The target was YALI0F30899p, a protein from the yeast Yarrowia. Its site was a largely helical surface, formed by an acidic stretch near the N-terminus that also carried hydrophobic side chains, and by the end of a second helix with its adjoining loop. The binder was a nanobody (VHH).

Target sequence: MTHHKNNNKDNHDDELYIEVYQKYLEKAQRLIDEHKVLVVALSWSDACEEIKTCLQTIKGELEPFYLELDKEEAMDRVELQKAFVEITSSNAIPSVFVKGKHIGSGEEVMELFHDKKLSEVLAKAGVELPK

Starting nanobody: QVQLVESGGGLVQAGGSLRLSCAASGFTSDNFLFAWFRRAPGKEREFVAAIANRAGIPFYTDSVKGRFTISRDHAKNTVSLQMNSLRPEDTAVYYCAAKDLRKSTSKEYNYWGQGTRVTVSA

Modelled complex:
């Protein structure tokens, strides 16, 4: 709630935070657009390690960018998490984006992997994969 | 075309409750911030509450925190403002508004309703 300390205007008037919320939506969208594969992650999460392992098994050079929210400054961590919830309608972490498209949560991606459908989904999203 | 239509205004005694509704139609996406503003007699329009439609994150001005609750009903496509512990200073015309969250940086709301009057008697 409180972003920085100032005088008595730290009385939690949330109107000021709407602009912050919008700015972080823009930042989140830039991260999604700037990376062929973006994984919103936590560095300590077993589910996130599972996704890292899964993506390493895909033939091709995916080069995922792992945005580890727990390593961001506290305000960025909180506000980016809110932004990704707005973008995906989900609070799940990890969350995977490919070529700007939300592929799913870590659980959904692992289901695709186990069903042998993940490479097809990546190809449909526009990732070139070797035979 | 986007339309916002408020309802639920009326006369209520101080300490009472009232629920405002805003029927939203014509939206082609769900990436909007919905808000309530109010204009008291002789005063400028002021922010009351907002809700991020997809994330469900609410925002409130300080004077209404703990008394007012904003909510979104996806099935009915409405935004509501539950107003409890009403005070005479809450007397105003209340407006529903919406801002497109995909369009960056603008502080202005893109769509406005016509307003619903709330009068709180002492």
């Amino acid at each position: 709630m409180t972003h920085h300390k100032n005088n008595n205007k730290d009385n939690h008037d949330d109107e000021l935070y709407i602009e912050v919320y919008q700015k972080y939506l823009e930042k989140a969208q830039r991260l999604i657009d700037e990376h062929k594969v973006l994984v919103v992650a936590l560095s300590w999460s077993d589910a996130c390690e599972e996704i890292k392992t899964c993506l390493q098994t895909i033939k091709g050079e995916l080069e995922p960018f792992y945005l580890e929210l727990d390593k961001e400054e506290a305000m960025d961590r909180v506000e980016l998490q809110k932004a990704f919830v707005e973008i995906t309608s989900s609070n799940a972490i990890p969350s995977v984006f490919v070529k700007g498209k939300h592929i799913g949560s870590g659980e959904e991606v692992m289901e695709l992997f186990h069903d042998k459908k993940l490479s097809e989904v990546l190809a449909k999203a526009g990732v070139e994969l070797p035979k | 075309q986007v339309q916002l239509v408020e309802s639920g205004g009326g006369l209520v005694q101080a300490g009472g409750s009232l629920r405002l509704s805003c029927a939203a139609s014509g939206f082609t996406s769900d990436n909007f911030l919905f808000a309530w503003f109010r204009r008291a007699p002789g005063k400028e329009r002021e922010f009351v509450a907002a809700i991020a439609n997809r994330a469900g994150i609410p925002f409130y001005t300080d004077s209404v925190k703990g008394r007012f609750t904003i909510s979104r009903d996806h099935a009915k496509n409405t935004v509501s403002l539950q107003m409890n512990s009403l005070r005479p200073e809450d007397t105003a015309v209340y407006y529903c508004a919406a801002k497109d969250l995909r369009k960056s940086t603008s502080k202005e709301y893109n769509y406005w309703g016509q307003g619903t009057r709330v009068t709180v008697s002492a």

Both chains were numbered sequentially, without an antibody numbering scheme. Every statement about binding came from a predicted interface score, and the structures too were computed, not measured. Each step made one change to the incumbent, the best design up to that point.

Step 1 made the change Ser106Gly in CDR3, where the serine only grazed target Gln22. The variant scored level with the incumbent and was not kept. Glycine was just as marginal a contact, suggesting that the serine hydroxyl had contributed little.

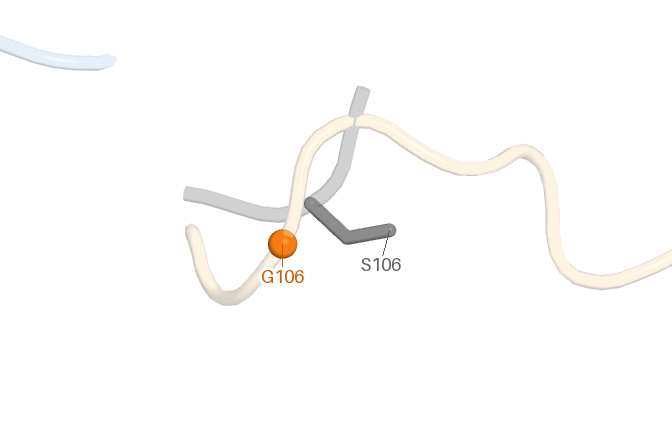
Ser106Gly, with the old side chain in gray and the new residue in orange; target residues, blue in the close-ups, were here too distant to be drawn. Each close-up shows one of several predicted models, with close polar atoms joined by dashes; only those that persist from model to model count as bonds in the text.

Step 2, Ala52Tyr, enlarged a CDR2 residue that rested against target Tyr21. The modelled interface deteriorated sharply, and alanine stayed. No reliable binding pose was obtained, plausibly because a space suited to a methyl group could not accept a phenol ring.

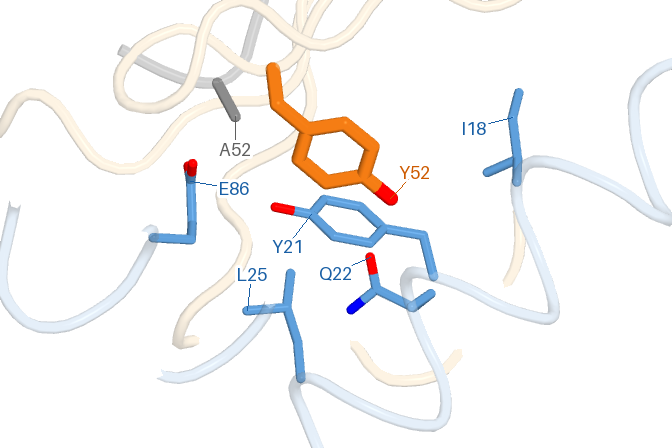
Ala52Tyr, with target Ile18, Tyr21, Gln22, Leu25 and Glu86.

Step 3 introduced Arg54Glu in CDR2. The arginine lay against target Glu86 and hydrogen-bonded to Ser89 and to the backbone of Glu86 and Ile87. This variant scored far below the incumbent and could not be placed with confidence. Arginine can donate hydrogen bonds to the carbonyls exposed at the end of a helix, whereas glutamate cannot, and its charge was probably also unwelcome beside Glu86.

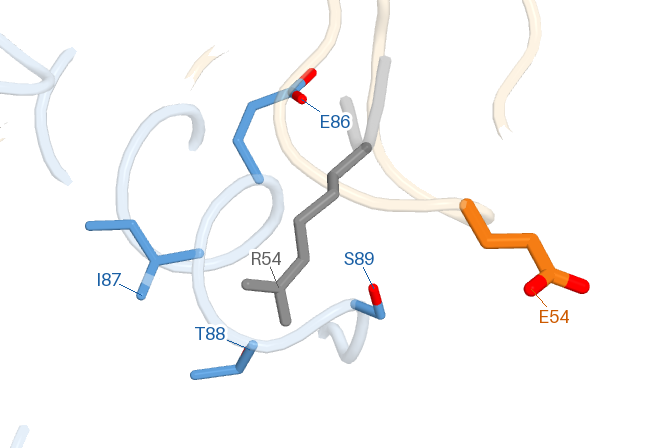
Arg54Glu, with target Glu86, Ile87, Thr88 and Ser89.

Step 4, Arg54Asn, put a neutral amide in place of the same arginine at the helix end. It was predicted to weaken binding greatly, so Arg54 was retained. The pose was again uncertain. Charge repulsion could not account for both results, which pointed to a need for the reach or positive charge of arginine.

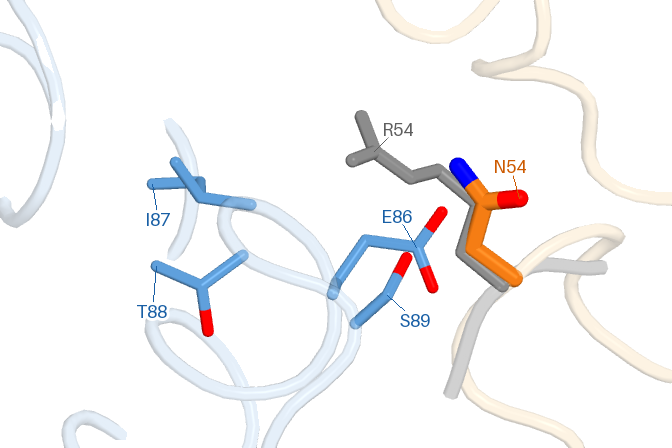
Arg54Asn laid onto the earlier design's pose, with target Glu86, Ile87, Thr88 and Ser89.

In step 5, Phe59Glu replaced a CDR2 ring that nestled among target Asp14, Tyr17, Ile18 and Tyr21. The variant scored far below the incumbent and was discarded. It had no dependable pose; the likely causes were lost nonpolar packing and a carboxylate brought close to Asp14.

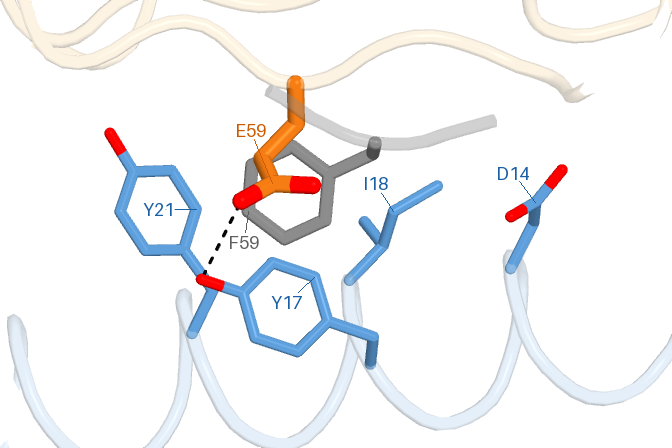
Phe59Glu, with target Asp14, Tyr17, Ile18 and Tyr21.

Step 6 made the change Ser104Tyr in CDR3, at a serine that scarcely reached target Glu26. The modelled interface improved, and this variant became the incumbent. The tyrosine lay against target Leu25 and Glu26, while the backbone of binder Lys103 gained a hydrogen bond to target Gln22. The benefit may have come from the added packing, from a better seating of the loop, or from both.

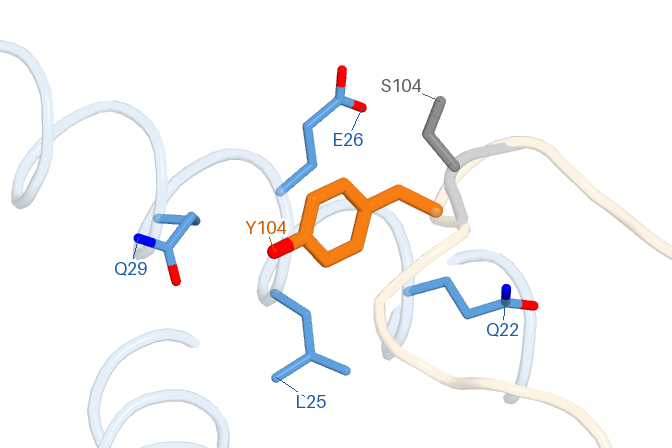
Ser104Tyr, with target Gln22, Leu25, Glu26 and Gln29.

Step 7, Phe59Ile, returned to the ring that contacted target Asp14, Tyr17, Ile18 and Tyr21. A large loss of binding was predicted, and phenylalanine stayed. The variant could not be positioned reliably. Hydrophobicity alone thus seemed insufficient: a shorter, branched side chain probably could not reproduce the fit of a flat ring beside the target tyrosines.

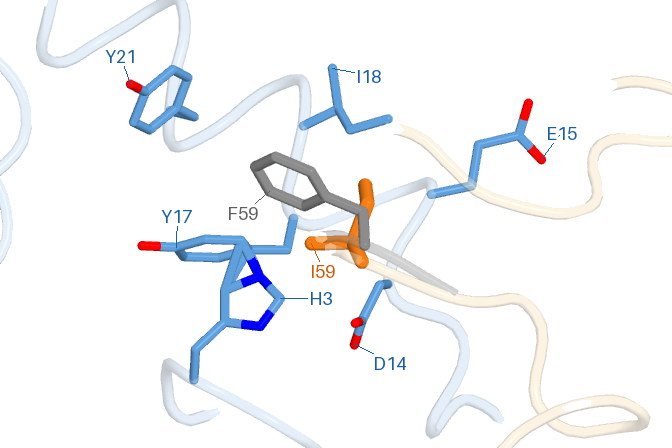
Phe59Ile laid onto the earlier design's pose, with target residues including Asp14, Tyr17, Ile18 and Tyr21.

Step 8 introduced Asn53Asp in CDR2, where the asparagine made only glancing contact with target Glu86. The variant scored above the incumbent and replaced it, carrying Tyr104 along. Asp53 remained peripheral, but the bonds around it shifted. Binder Asn31 gained hydrogen bonds to the side chain and backbone of Glu86. Binder Arg54 gained a bond from its own backbone to Glu86, while losing those to the Glu86 backbone and Ser89. The effect was therefore probably indirect, perhaps through loop conformation.

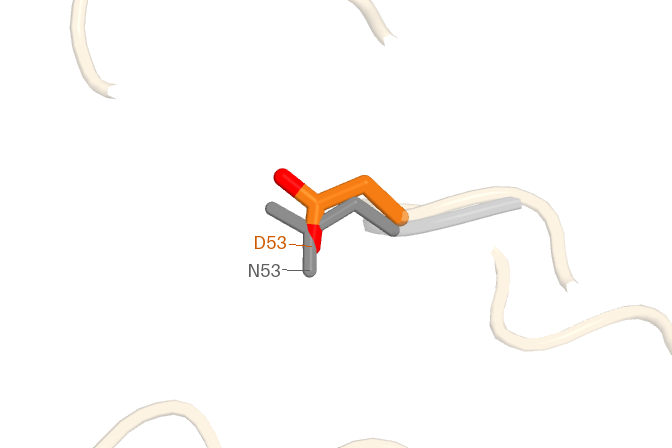
Asn53Asp, with no target residue near enough to be drawn.

Step 9, Tyr104Ser, restored the starting residue where tyrosine lay against target Leu25 and Glu26. The modelled interface deteriorated, and Tyr104 was kept. Serine contacted target Gln22 and hydrogen-bonded to Glu26, and binder Arg54 regained its bond to the Glu86 backbone, but these contacts apparently did not compensate. Tyrosine was thus favored over serine both with and without Asp53.

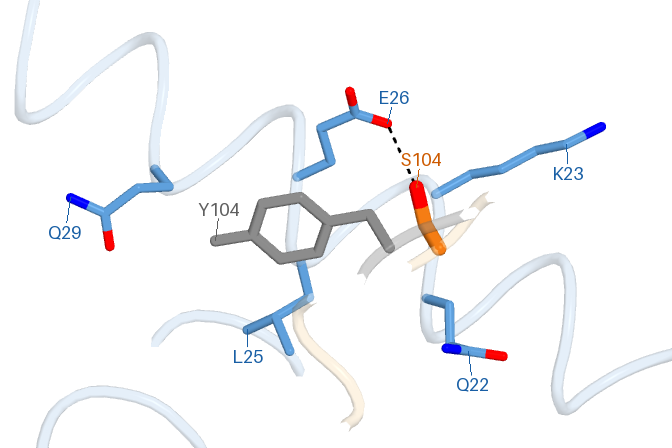
Tyr104Ser, with target Gln22, Lys23, Leu25, Glu26 and Gln29.

In step 10, Ile57Glu altered a CDR2 side chain that leaned on target Tyr21 and Lys82. It scored far below the incumbent and was dropped. No trustworthy pose emerged. Although glutamate could in principle pair with Lys82, the result suggested that nonpolar contact with the tyrosine ring and the lysine's hydrocarbon stem mattered more.

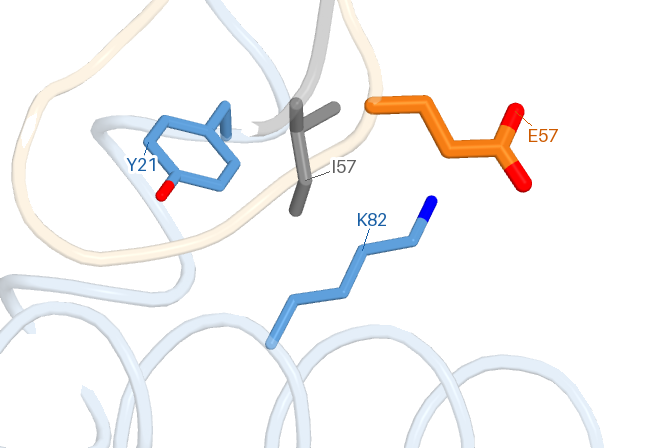
Ile57Glu laid onto the earlier design's pose, with target Tyr21 and Lys82.

Step 11 made the change Ala55Trp in CDR2. The alanine sat against target Val85 and Glu86, with its backbone hydrogen-bonded to Glu86. The change was predicted to weaken binding severely and was not adopted. The pose became uncertain; with the binder backbone so close to the target helix, there was probably no room for an indole.

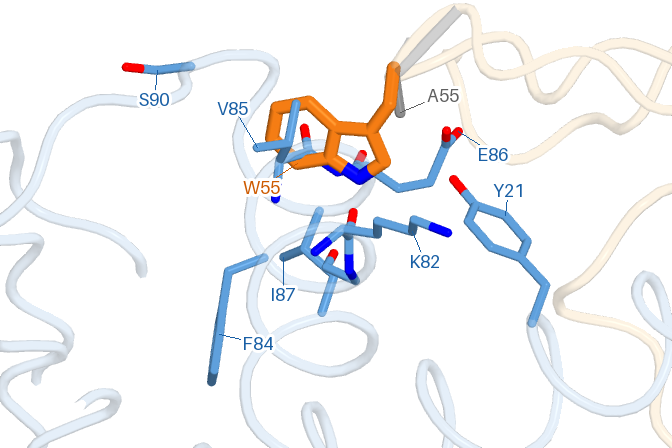
Ala55Trp laid onto the earlier design's pose, with target residues including Tyr21, Lys82, Val85 and Glu86.

Step 12, Pro58Thr, exchanged a CDR2 proline that merely brushed target Asp14. Predicted binding was essentially unchanged, and the incumbent stood. Threonine made equally slight contact, so neither the rigidity of proline nor an added hydroxyl seemed to matter much here.

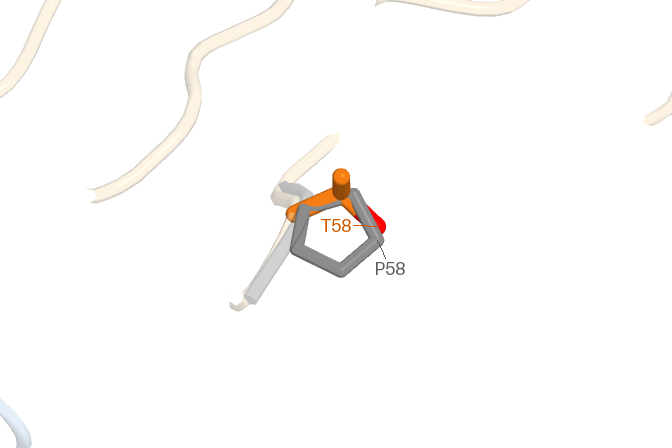
Pro58Thr, with no target residue near enough to be drawn.

Step 13 introduced Tyr104Asn, removing the ring that covered target Leu25 and Glu26. The variant scored about the same as the incumbent, which kept its tyrosine. The backbone of Asn104 hydrogen-bonded to target Gln22, while binder Lys103 lost its bond to that residue and binder Lys107 lost its packing against target Glu19. An aromatic ring was evidently not essential, and the contacts did not clearly explain why asparagine matched tyrosine when serine had not.

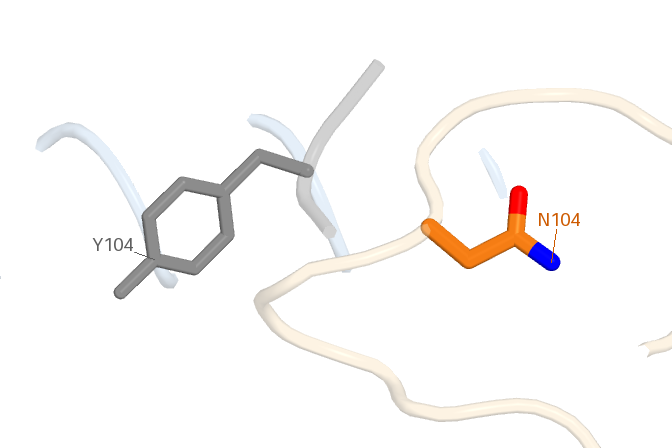
Tyr104Asn, with the old binder laid onto the new pose and no target residue near enough to be drawn.

In step 14, Leu33Asn replaced a CDR1 leucine that abutted target Ile18. The modelled interface deteriorated markedly, and leucine was retained. The variant had no well-defined pose. Because the two residues are broadly similar in shape, the likeliest cause was a polar amide entering a hydrophobic contact.

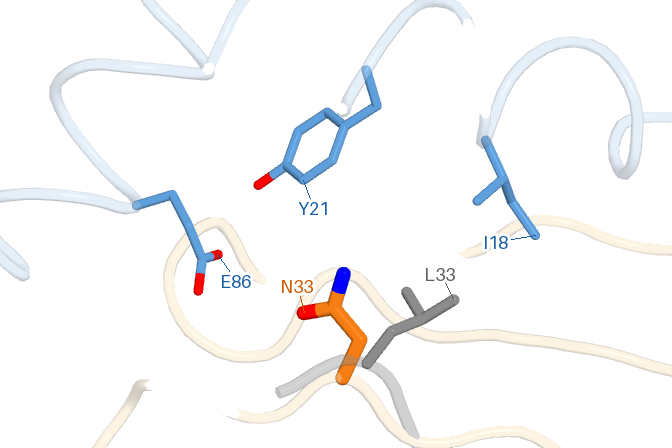
Leu33Asn laid onto the earlier design's pose, with target Ile18, Tyr21 and Glu86.

Step 15 made the change Asn31Ile in CDR1, where the asparagine hydrogen-bonded to the side chain and backbone of target Glu86. It was predicted to strengthen binding and was carried forward. Ile31 only skimmed Glu86, and the backbone of binder Leu101 lost a hydrogen bond to target Gln22. However, binder Arg54 recovered its bond to the Glu86 backbone and settled against target Ser89, and binder Tyr104 extended its packing to target Gln29. These adjustments may have outweighed the lost hydrogen bonds, which often contribute little where water can compete.

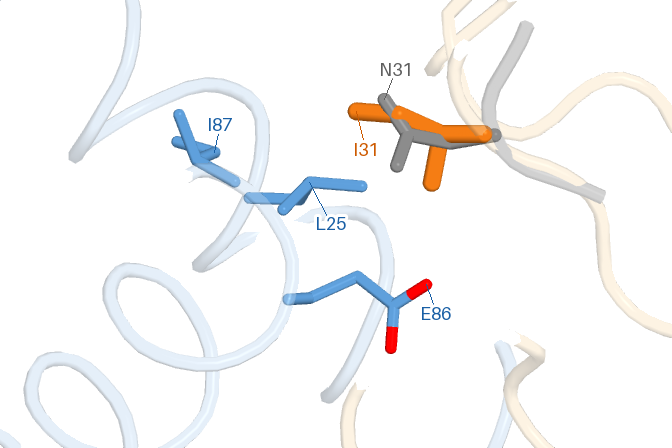
Asn31Ile, with target Leu25, Glu86 and Ile87.

The best design overall combined Asn31Ile, Asn53Asp and Ser104Tyr. It scored far above the starting nanobody, and its interface was predicted with confidence.

Final nanobody: QVQLVESGGGLVQAGGSLRLSCAASGFTSDIFLFAWFRRAPGKEREFVAAIADRAGIPFYTDSVKGRFTISRDHAKNTVSLQMNSLRPEDTAVYYCAAKDLRKYTSKEYNYWGQGTRVTVSA

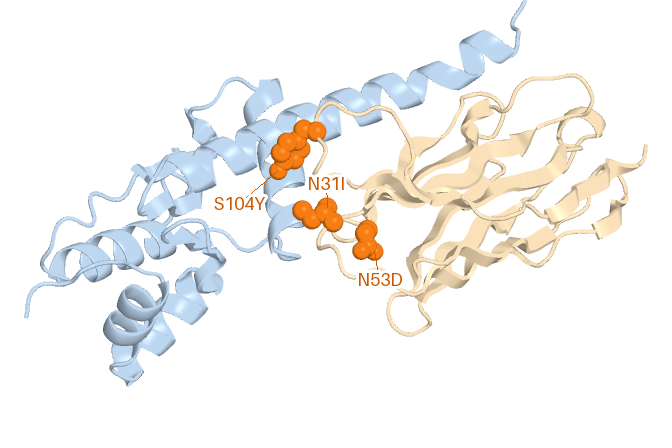
The final complex, with the target in pale blue, the binder in pale orange and the side chains that differ from the start as orange spheres.

The predictions favored a binder that covered target Ile18, Tyr21 and their neighbors with closely fitting nonpolar side chains: an aromatic ring at binder position 59, aliphatic residues at 33 and 57, and a small residue at 52. At the helix end around target Glu86, they favored arginine at binder position 54 and a small residue at 55. In CDR3, Lys99 hydrogen-bonded to target Gln22, Leu101 lay against Gln22, Leu25 and Glu86, and Lys107 formed a salt bridge with Glu19, although none of these was varied.

At the binder's periphery, the predictions preferred tyrosine or asparagine to serine at 104, aspartate to asparagine at 53, and isoleucine to asparagine at 31, while the changes tried at 58 and 106 made little difference. They disfavored bulky rings at 52 and 55, glutamate at 54, 57 or 59, asparagine at 33 or 54, and even the nonpolar isoleucine in place of Phe59.